# Side-chain replacements in a nanobody against a DUF2007 protein

The target was a DUF2007 domain-containing protein from Marinilabiliaceae.

Target sequence: MKRIIYGHRVDIEIYKALLEEADITCLVKNEFEEAASAGFGSGLPGNADLFVDESDFDKAETIINAYKESNE

Starting nanobody, numbered sequentially along the chain: QVQLVESGGGLVQAGGSLRLSCGASGTELSPNAIGWYRQASGKQRELVASIFGLGVATYADSVKGRFTISRDNAKNTVYLQMNSLKPEDTAVYYCKAIFIRGKRIFYYWGQGTQVTVSS

Predicted complex (target, then binder):
């Protein structure tokens, strides 16, 4: 899997929902929860990474970019 | 209240064509994504085609080259043009819309329209 975008968790969940509608498997990795499990920080909601299979990368990027353009 | 209404289903012979429509009422907001799904008797509902933003389309492998999804943004209406229909395309076809409002995601389903392809 390849990282496609990094950002605020709320935005990452939106992109995840759009990609799942296109039958694209994706994975969210939350830096805050990893840091918390190592005993660092609390009350600091973090950003997240969104990962997709390399075979889906171009299609996923197109969908995310189309969403961003329609909401700006 | 948002409502999705499908139309255009019916009985058609193999090799024929149908155009399905999905219209949204109860809102002036355009959906962020619209998909067509189908469910054959005794099977799980499957994605057939979807359209994102202003025209990014995706298709299931089983319908590529035969089906075309398109969107009329002025009317909040999405179409599924189905050509070269096969008996295997027989199913109830549903549309689904995704609305993103701020940080919330809303999903709406239509009631479905029957498509029957006879040999």
């Amino acid at each position: 899997m390849k990282r496609i975008i990094y950002g605020h968790r709320v935005d990452i969940e939106i992109y995840k929902a759009l990609l799942e509608e296109a039958d694209i498997t994706c994975l969210v990795k939350n830096e805050f929860e990893e840091a918390a499990s190592a005993g660092f920080g609390s009350g600091l909601p973090g950003n997240a990474d969104l990962f997709v299979d390399e075979s889906d990368f171009d299609k996923a990027e197109t969908i995310i970019n189309a969403y961003k353009e329609s909401n700006e | 209240q948002v409502q999705l209404v499908e139309s255009g289903g019916g009985l058609v012979q193999a090799g024929g064509s149908l155009r399905l429509s999905c219209g949204a009422s109860g809102t002036e907001l355009s959906p962020n994504a619209i998909g067509w799904y189908r469910q054959a008797s005794g099977k799980q509902r499957e994605l057939v085609a979807s359209i994102f933003g202003l025209g990014v389309a995706t298709y299931a492998d089983s319908v590529k080259g035969r089906f075309t999804i398109s969107r009329d943004n002025a009317k909040n209406t999405v179409y599924l043009q189905m050509n070269s229909l096969k008996p295997e395309d027989t199913a109830v076809y549903y549309c689904k819309a995704i609305f993103i409002r701020g940080k919330r995601i809303f999903y709406y389903w239509g009631q479905g329209t029957q498509v029957t392809v006879s040999s």

Nothing here was measured; every structure and every effect on binding is a prediction.

## Variant 1: F52L and I100V

In the starting binder, Phe52 of CDR2 lay against target Leu18, Glu21, Ala22 and Ile63, while Ile100 of CDR3 met target Ile14, Leu18 and Tyr67. Together, F52L and I100V produced looser predicted binding than the starting design.

The variant could not be placed reliably on the target. Both replacements removed hydrophobic bulk and may have left a largely nonpolar surface poorly covered, but their effects could not be separated.

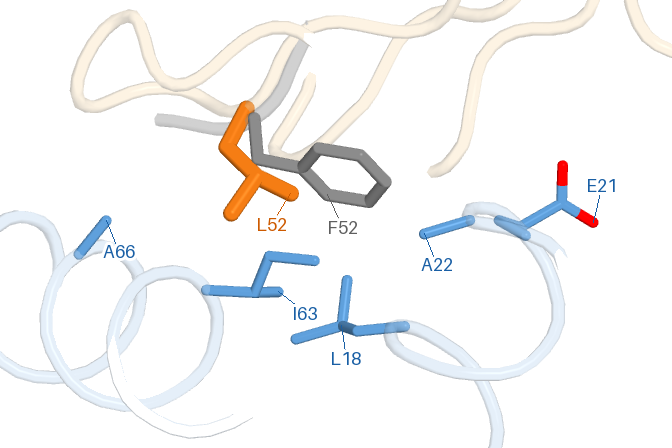
F52L overlaid on the earlier pose beside target Leu18, Glu21, Ala22 and Ile63, with the old side chain gray, the new one orange and target residues blue. Each close-up shows one of several predicted models, with close polar atoms joined by dashes; the text counts only contacts that most of the models share.

## Variant 2: N32F

Asn32 in the binder's CDR1 only grazed target Tyr67 and Asn71. Carrying N32F, the binder was predicted to bind about as well as the starting design.

The new ring rested against target Leu18, Ala66, Tyr67 and Ser70. Why this added packing brought no gain was unclear, and the replacement was not kept.

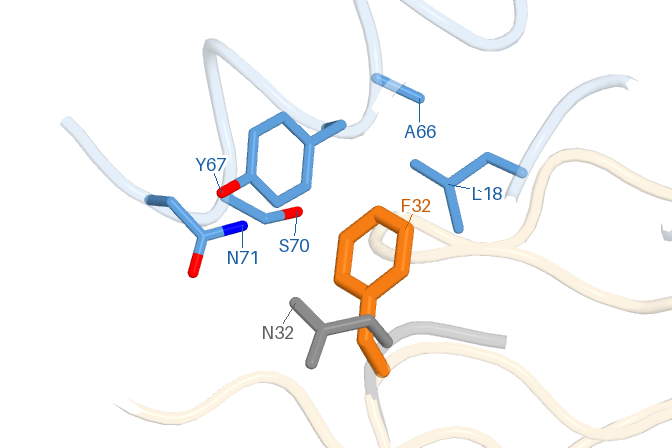
N32F beside target Leu18, Ala66, Tyr67, Ser70 and Asn71.

## Variant 3: F52L and T58S

This variant shortened two CDR2 side chains: Phe52, on the target patch around Leu18 and Ile63, and Thr58, which leaned on target Lys59. Introducing F52L and T58S decreased the binder's predicted affinity.

No dependable binding arrangement emerged. The recurrence of F52L cast suspicion on the loss of the ring, although removing the threonine methyl group may also have mattered.

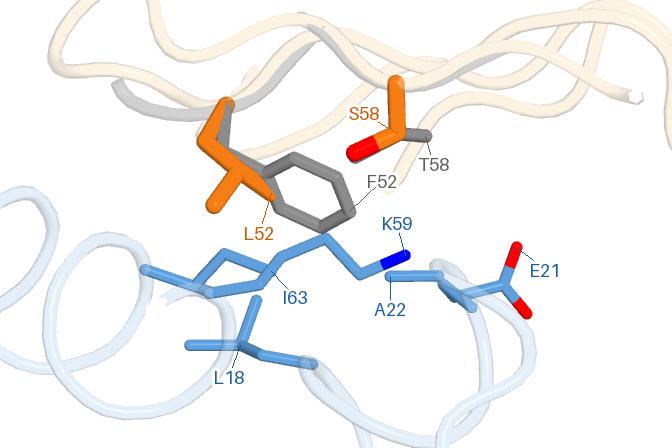
F52L and T58S overlaid on the earlier pose, with target Leu18, Glu21, Ala22, Lys59 and Ile63.

## Variant 4: V56N and Y107L

Val56 of CDR2 touched target Thr62, and Tyr107 of CDR3 brushed target Ala17. Compared with the starting design, V56N with Y107L gave looser computed binding.

The geometry of the complex became uncertain. Either a polar amide in place of valine or the loss of the tyrosine ring could have been responsible.

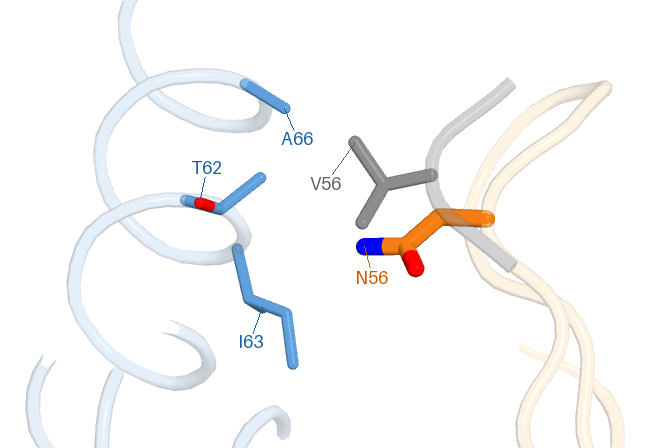
V56N near target Thr62, Ile63 and Ala66.

## Variant 5: F52A

F52A cut binder Phe52 back to a methyl group, removing the ring that met target Leu18, Glu21, Ala22 and Ile63. The resulting nanobody was predicted to be a weaker binder than the starting design.

Its position on the target was unresolved. Because this replacement came alone, it showed that Phe52 mattered, probably because the ring bridged two target helices across a distance alanine could not span.

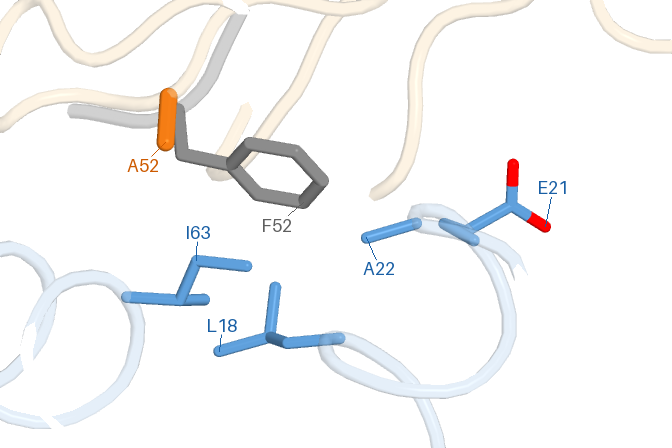
F52A overlaid on the earlier pose, with target Leu18, Glu21, Ala22 and Ile63.

## Variant 6: Y107N

Y107N put a small amide in place of binder Tyr107, which had only marginal contact with target Ala17. Introducing it lowered the modelled affinity.

No trustworthy complex was obtained, and so light a contact did not explain the loss. The tyrosine may have supported the shape of CDR3, as aromatic residues near the base of this loop often do.

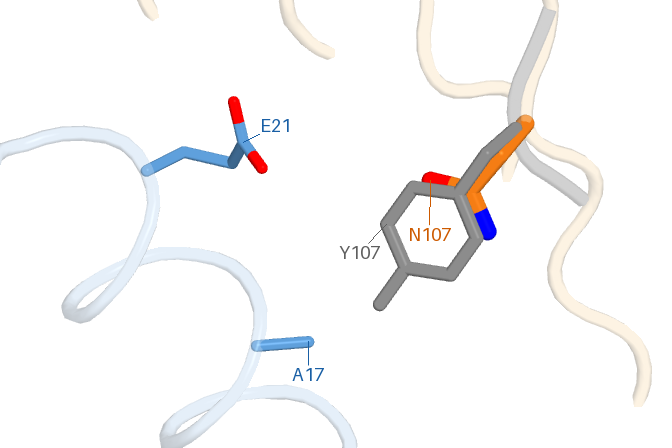
Y107N overlaid on the earlier pose, with target Ala17 and Glu21.

## Variant 7: I98K

Ile98 of CDR3 lay against target Glu21, so I98K placed a positive charge near an acidic side chain. Relative to the starting design, it produced looser predicted binding.

The variant had no well-defined placement. In the starting complex, target Glu21 already formed a salt bridge with binder Lys96 and a hydrogen bond with binder Tyr37. A second lysine may have crowded these partners while sacrificing nonpolar packing.

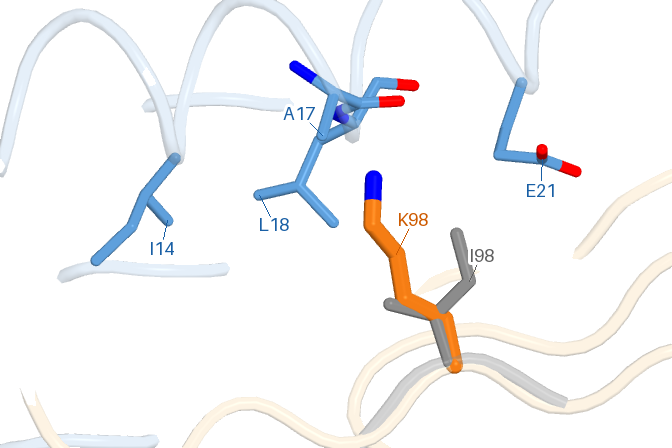
I98K overlaid on the earlier pose, with target Ile14, Ala17, Leu18 and Glu21.

## Variant 8: A33V

Ala33 of CDR1 just reached target Leu18. Carrying the larger side chain of A33V, the nanobody was predicted to be a stronger binder, and it became the best design so far.

Val33 made only light contact with target Leu18 and Glu21. Elsewhere, however, binder Leu54 gained packing against target Ala66 and Glu69, and binder Lys103 against target Ile14. The valine may have helped by adjusting how the neighbouring loops sat on the target.

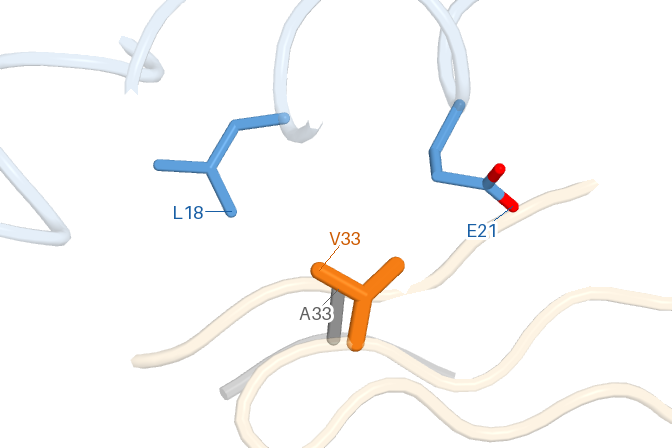
A33V beside target Leu18 and Glu21.

## Variant 9: I100T

Binder Ile100 sat among target Ile14, Leu18 and Tyr67. Introducing I100T into the Val33 design greatly decreased its predicted affinity.

The new contacts could not be assigned with confidence. Threonine is both smaller and more polar than isoleucine, and burying its hydroxyl among these hydrophobic residues was probably costly.

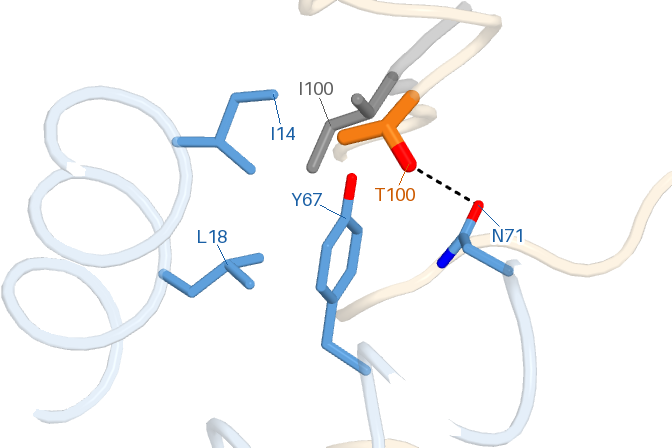
I100T with target Ile14, Leu18, Tyr67 and Asn71.

## Variant 10: N32S and Y107W

Both binder residues lay at the fringe of the interface, Asn32 near target Tyr67 and Asn71, and Tyr107 near target Ala17. Compared with the best design so far, N32S with Y107W produced much looser predicted binding.

No reliable complex resulted, and the faint original contacts did not account for so large an effect. If Y107W was the cause, an aromatic ring as such was not enough at that position.

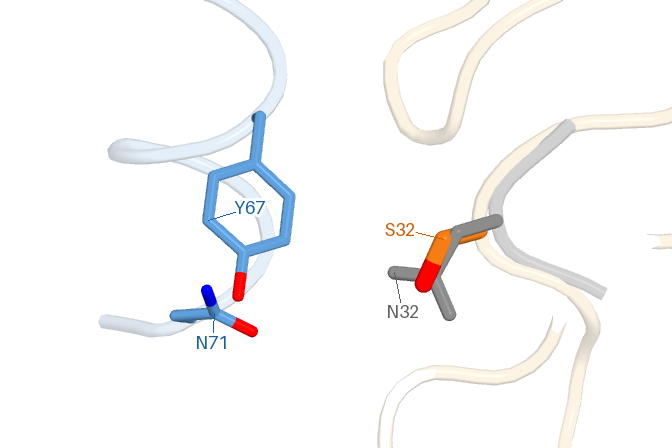
N32S near target Tyr67 and Asn71.

## Variant 11: G53P and I100V

Gly53 of CDR2 scarcely reached target Ala66, while binder Ile100 contacted target Ile14, Leu18 and Tyr67. Carrying G53P and I100V, the nanobody was predicted to be a far stronger binder than the best design so far. Both replacements were carried forward with A33V.

Pro53 settled against target Tyr67, and Val100 kept target Ile14 and Tyr67 while giving up Leu18. Proline plausibly stiffened CDR2 as well as adding a contact, although neither replacement was tested alone. Valine is about the size of threonine, so its acceptance here suggested that polarity had been the problem in variant 9.

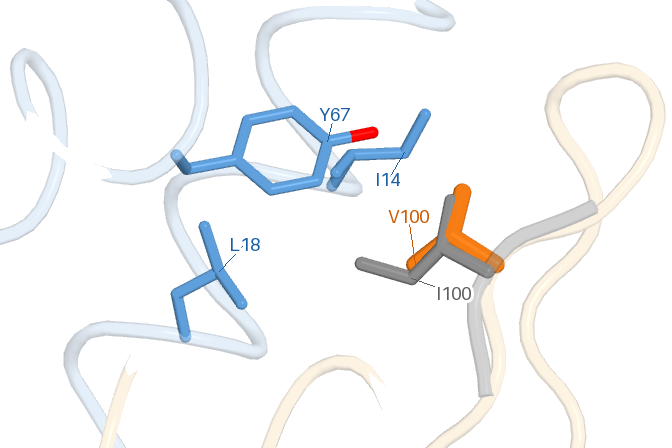
I100V with target Ile14, Leu18 and Tyr67.

## Variant 12: P53I and L54P

These replacements moved the CDR2 proline one place along, altering Pro53, on target Tyr67, and Leu54, on target Ala66 and Glu69. Introducing P53I and L54P sharply decreased the computed affinity.

Ile53 met target Ala66 instead of Tyr67, and Pro54 made no lasting contact. The likely costs were the lost packing and a backbone restraint at a position unsuited to it.

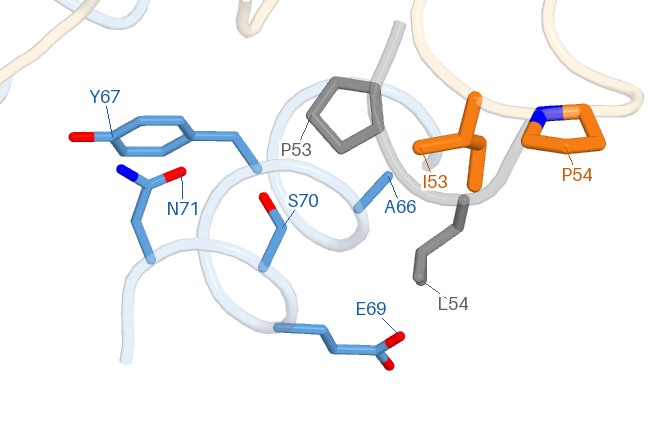
P53I and L54P with target Ala66, Tyr67, Glu69 and Ser70.

## Variant 13: K103Y and I105Y

In CDR3, Lys103 lay along target Val10 and Ile14 and formed a salt bridge with target Asp11, while Ile105 also touched target Ile14. Against the best design so far, K103Y with I105Y gave far looser modelled binding.

The binder found no convincing placement. Tyrosine could not preserve the salt bridge, and two large rings may have been too bulky for this part of the helix.

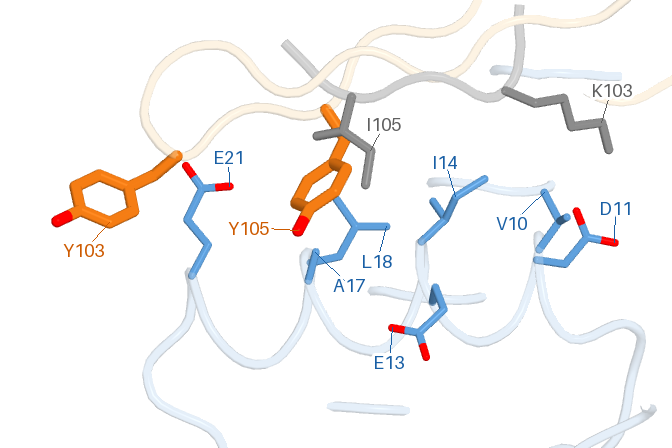
K103Y and I105Y with target Val10, Asp11, Ile14 and Ala17.

## Variant 14: L29S and I98L

Leu29 of CDR1 had no persistent contact with the target, whereas binder Ile98 touched target Glu21. With L29S and I98L, the nanobody was expected to bind more strongly, and this variant became the best design so far.

Leu98 kept target Glu21 and also reached target Ala17, as did binder Ile105, although a hydrogen bond from binder Asn32 to target Asn71 was lost. Ser29 still made no steady contact. Leucine branches farther from the backbone than isoleucine and may have fitted better, but an indirect contribution from L29S could not be excluded.

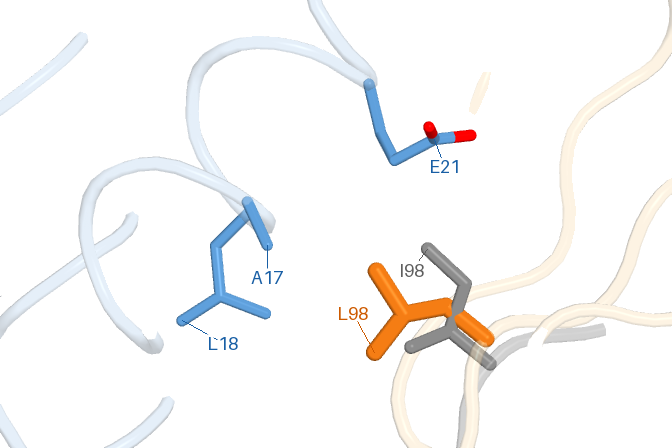
I98L beside target Ala17, Leu18 and Glu21.

## Variant 15: F52I and I105P

Binder Phe52 still covered target Leu18, Glu21, Ala22 and Ile63, and binder Ile105 now spanned target Ile14 and Ala17. Introducing F52I and I105P caused a large fall in predicted affinity.

The bound arrangement was indeterminate. Removing the ring probably hurt, as in variant 5, and proline may have distorted CDR3 as well.

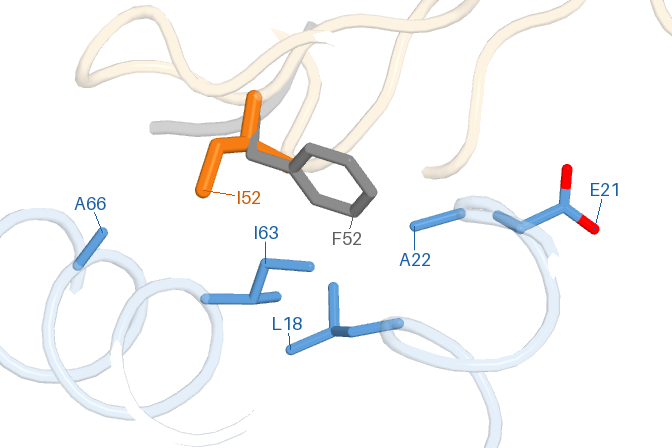
F52I with target Leu18, Glu21, Ala22 and Ile63.

## Variant 16: F52Y and Y107V

F52Y added a hydroxyl to the binder ring facing target Leu18, Glu21, Ala22 and Ile63, while Y107V removed a ring that skimmed target Ala17 and Glu21. The pair produced looser predicted binding than the best design so far.

Tyr52 formed hydrogen bonds to the backbone of target Leu18 and Ala22 and kept its packing except against Glu21. Val107 had no stable contact. Binder Asn32 and Val33 gained packing against target Tyr67 and Leu18, respectively, but binder Pro53 lost its hold on Tyr67. The new bonds apparently failed to offset the shifted packing, the loss of Tyr107, or both.

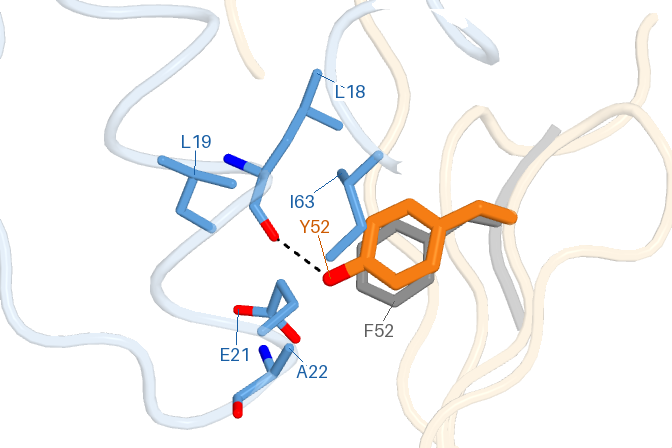
F52Y with target Leu18, Leu19, Glu21, Ala22 and Ile63.

## Variant 17: P53G and L54R

In CDR2, Pro53 rested on target Tyr67 and Ser70, and Leu54 on target Ala66 and Glu69. Carrying P53G and L54R, the nanobody was predicted to be a much weaker binder than the best design so far.

Arg54 retained target Ala66 and formed a salt bridge with Glu69, but Gly53 merely brushed Ala66. Binder Asn32 regained its hydrogen bond to target Asn71, while binder Thr58 lost target Lys59. The added polar interactions probably could not repay the loss of proline's packing and rigidity, though arginine may have carried its own cost.

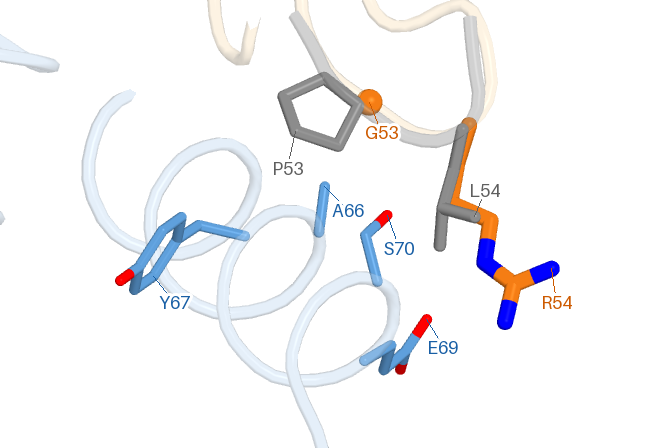
P53G and L54R with target Ala66, Tyr67, Glu69 and Ser70.

## Variant 18: L54V

L54V shortened the CDR2 side chain that lay against target Ala66 and Glu69. Introducing it decreased the binder's predicted affinity.

Val54 kept both partners, and binder Val56 gained contact with target Ala66, so the contacts alone did not explain the result. The longer leucine may simply have fitted the surface more closely.

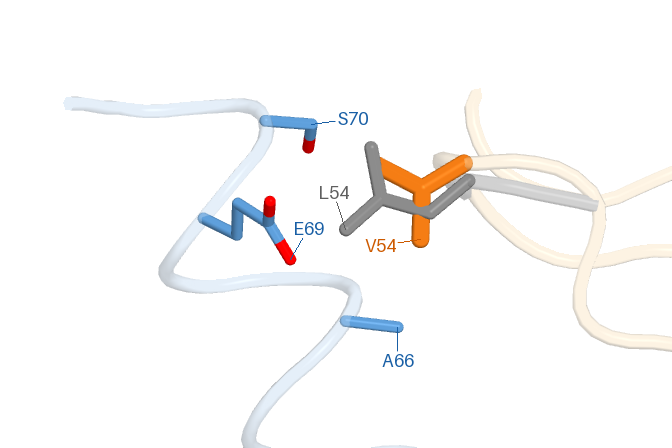
L54V beside target Ala66, Glu69 and Ser70.

## The resulting design

The best design overall was variant 14, which carried L29S, A33V, G53P, I98L and I100V. Its interface was modelled with confidence, and its predicted binding was far stronger than that of the starting nanobody.

Final sequence: QVQLVESGGGLVQAGGSLRLSCGASGTESSPNVIGWYRQASGKQRELVASIFPLGVATYADSVKGRFTISRDNAKNTVYLQMNSLKPEDTAVYYCKALFVRGKRIFYYWGQGTQVTVSS

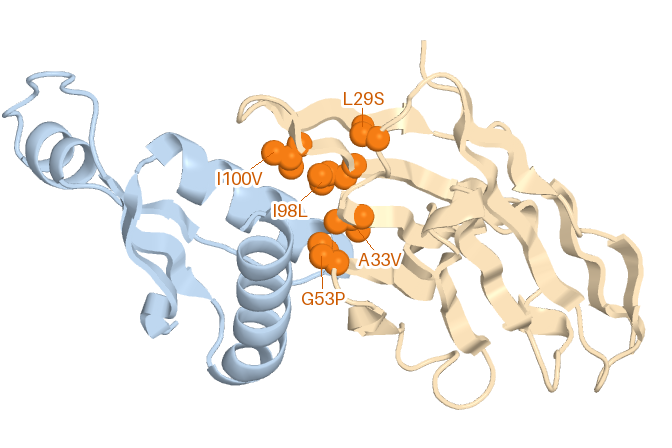
The whole final complex, with the target pale blue, the binder pale orange and the side chains that differ from the start as orange spheres.

## What this target wants from a binder

The predictions favored close hydrophobic packing across the target's helices. In CDR2, this meant phenylalanine at 52 over target Leu18, Ala22 and Ile63, proline at 53 against target Tyr67, and leucine at 54 over target Ala66 and Glu69. In CDR3, aliphatic residues at 98, 100 and 105 covered target Ile14, Ala17 and Tyr67. In CDR1, valine was preferred to alanine at 33.

The favored design also supplied partners for two acidic target residues. Glu21 paired with binder Lys96 and Tyr37, with binder Ser50 bonding to its backbone, and Asp11 paired with binder Lys103. None of these partners was replaced on its own.

The predictions argued against shrinking binder Phe52 or Leu54, placing lysine at 98 or threonine at 100, and replacing Pro53 or Tyr107, although Pro53 was only ever replaced together with its neighbour. An added ring, hydrogen bond or salt bridge did not guarantee tighter predicted binding. The gains came from variants whose changes at the interface were small and nonpolar.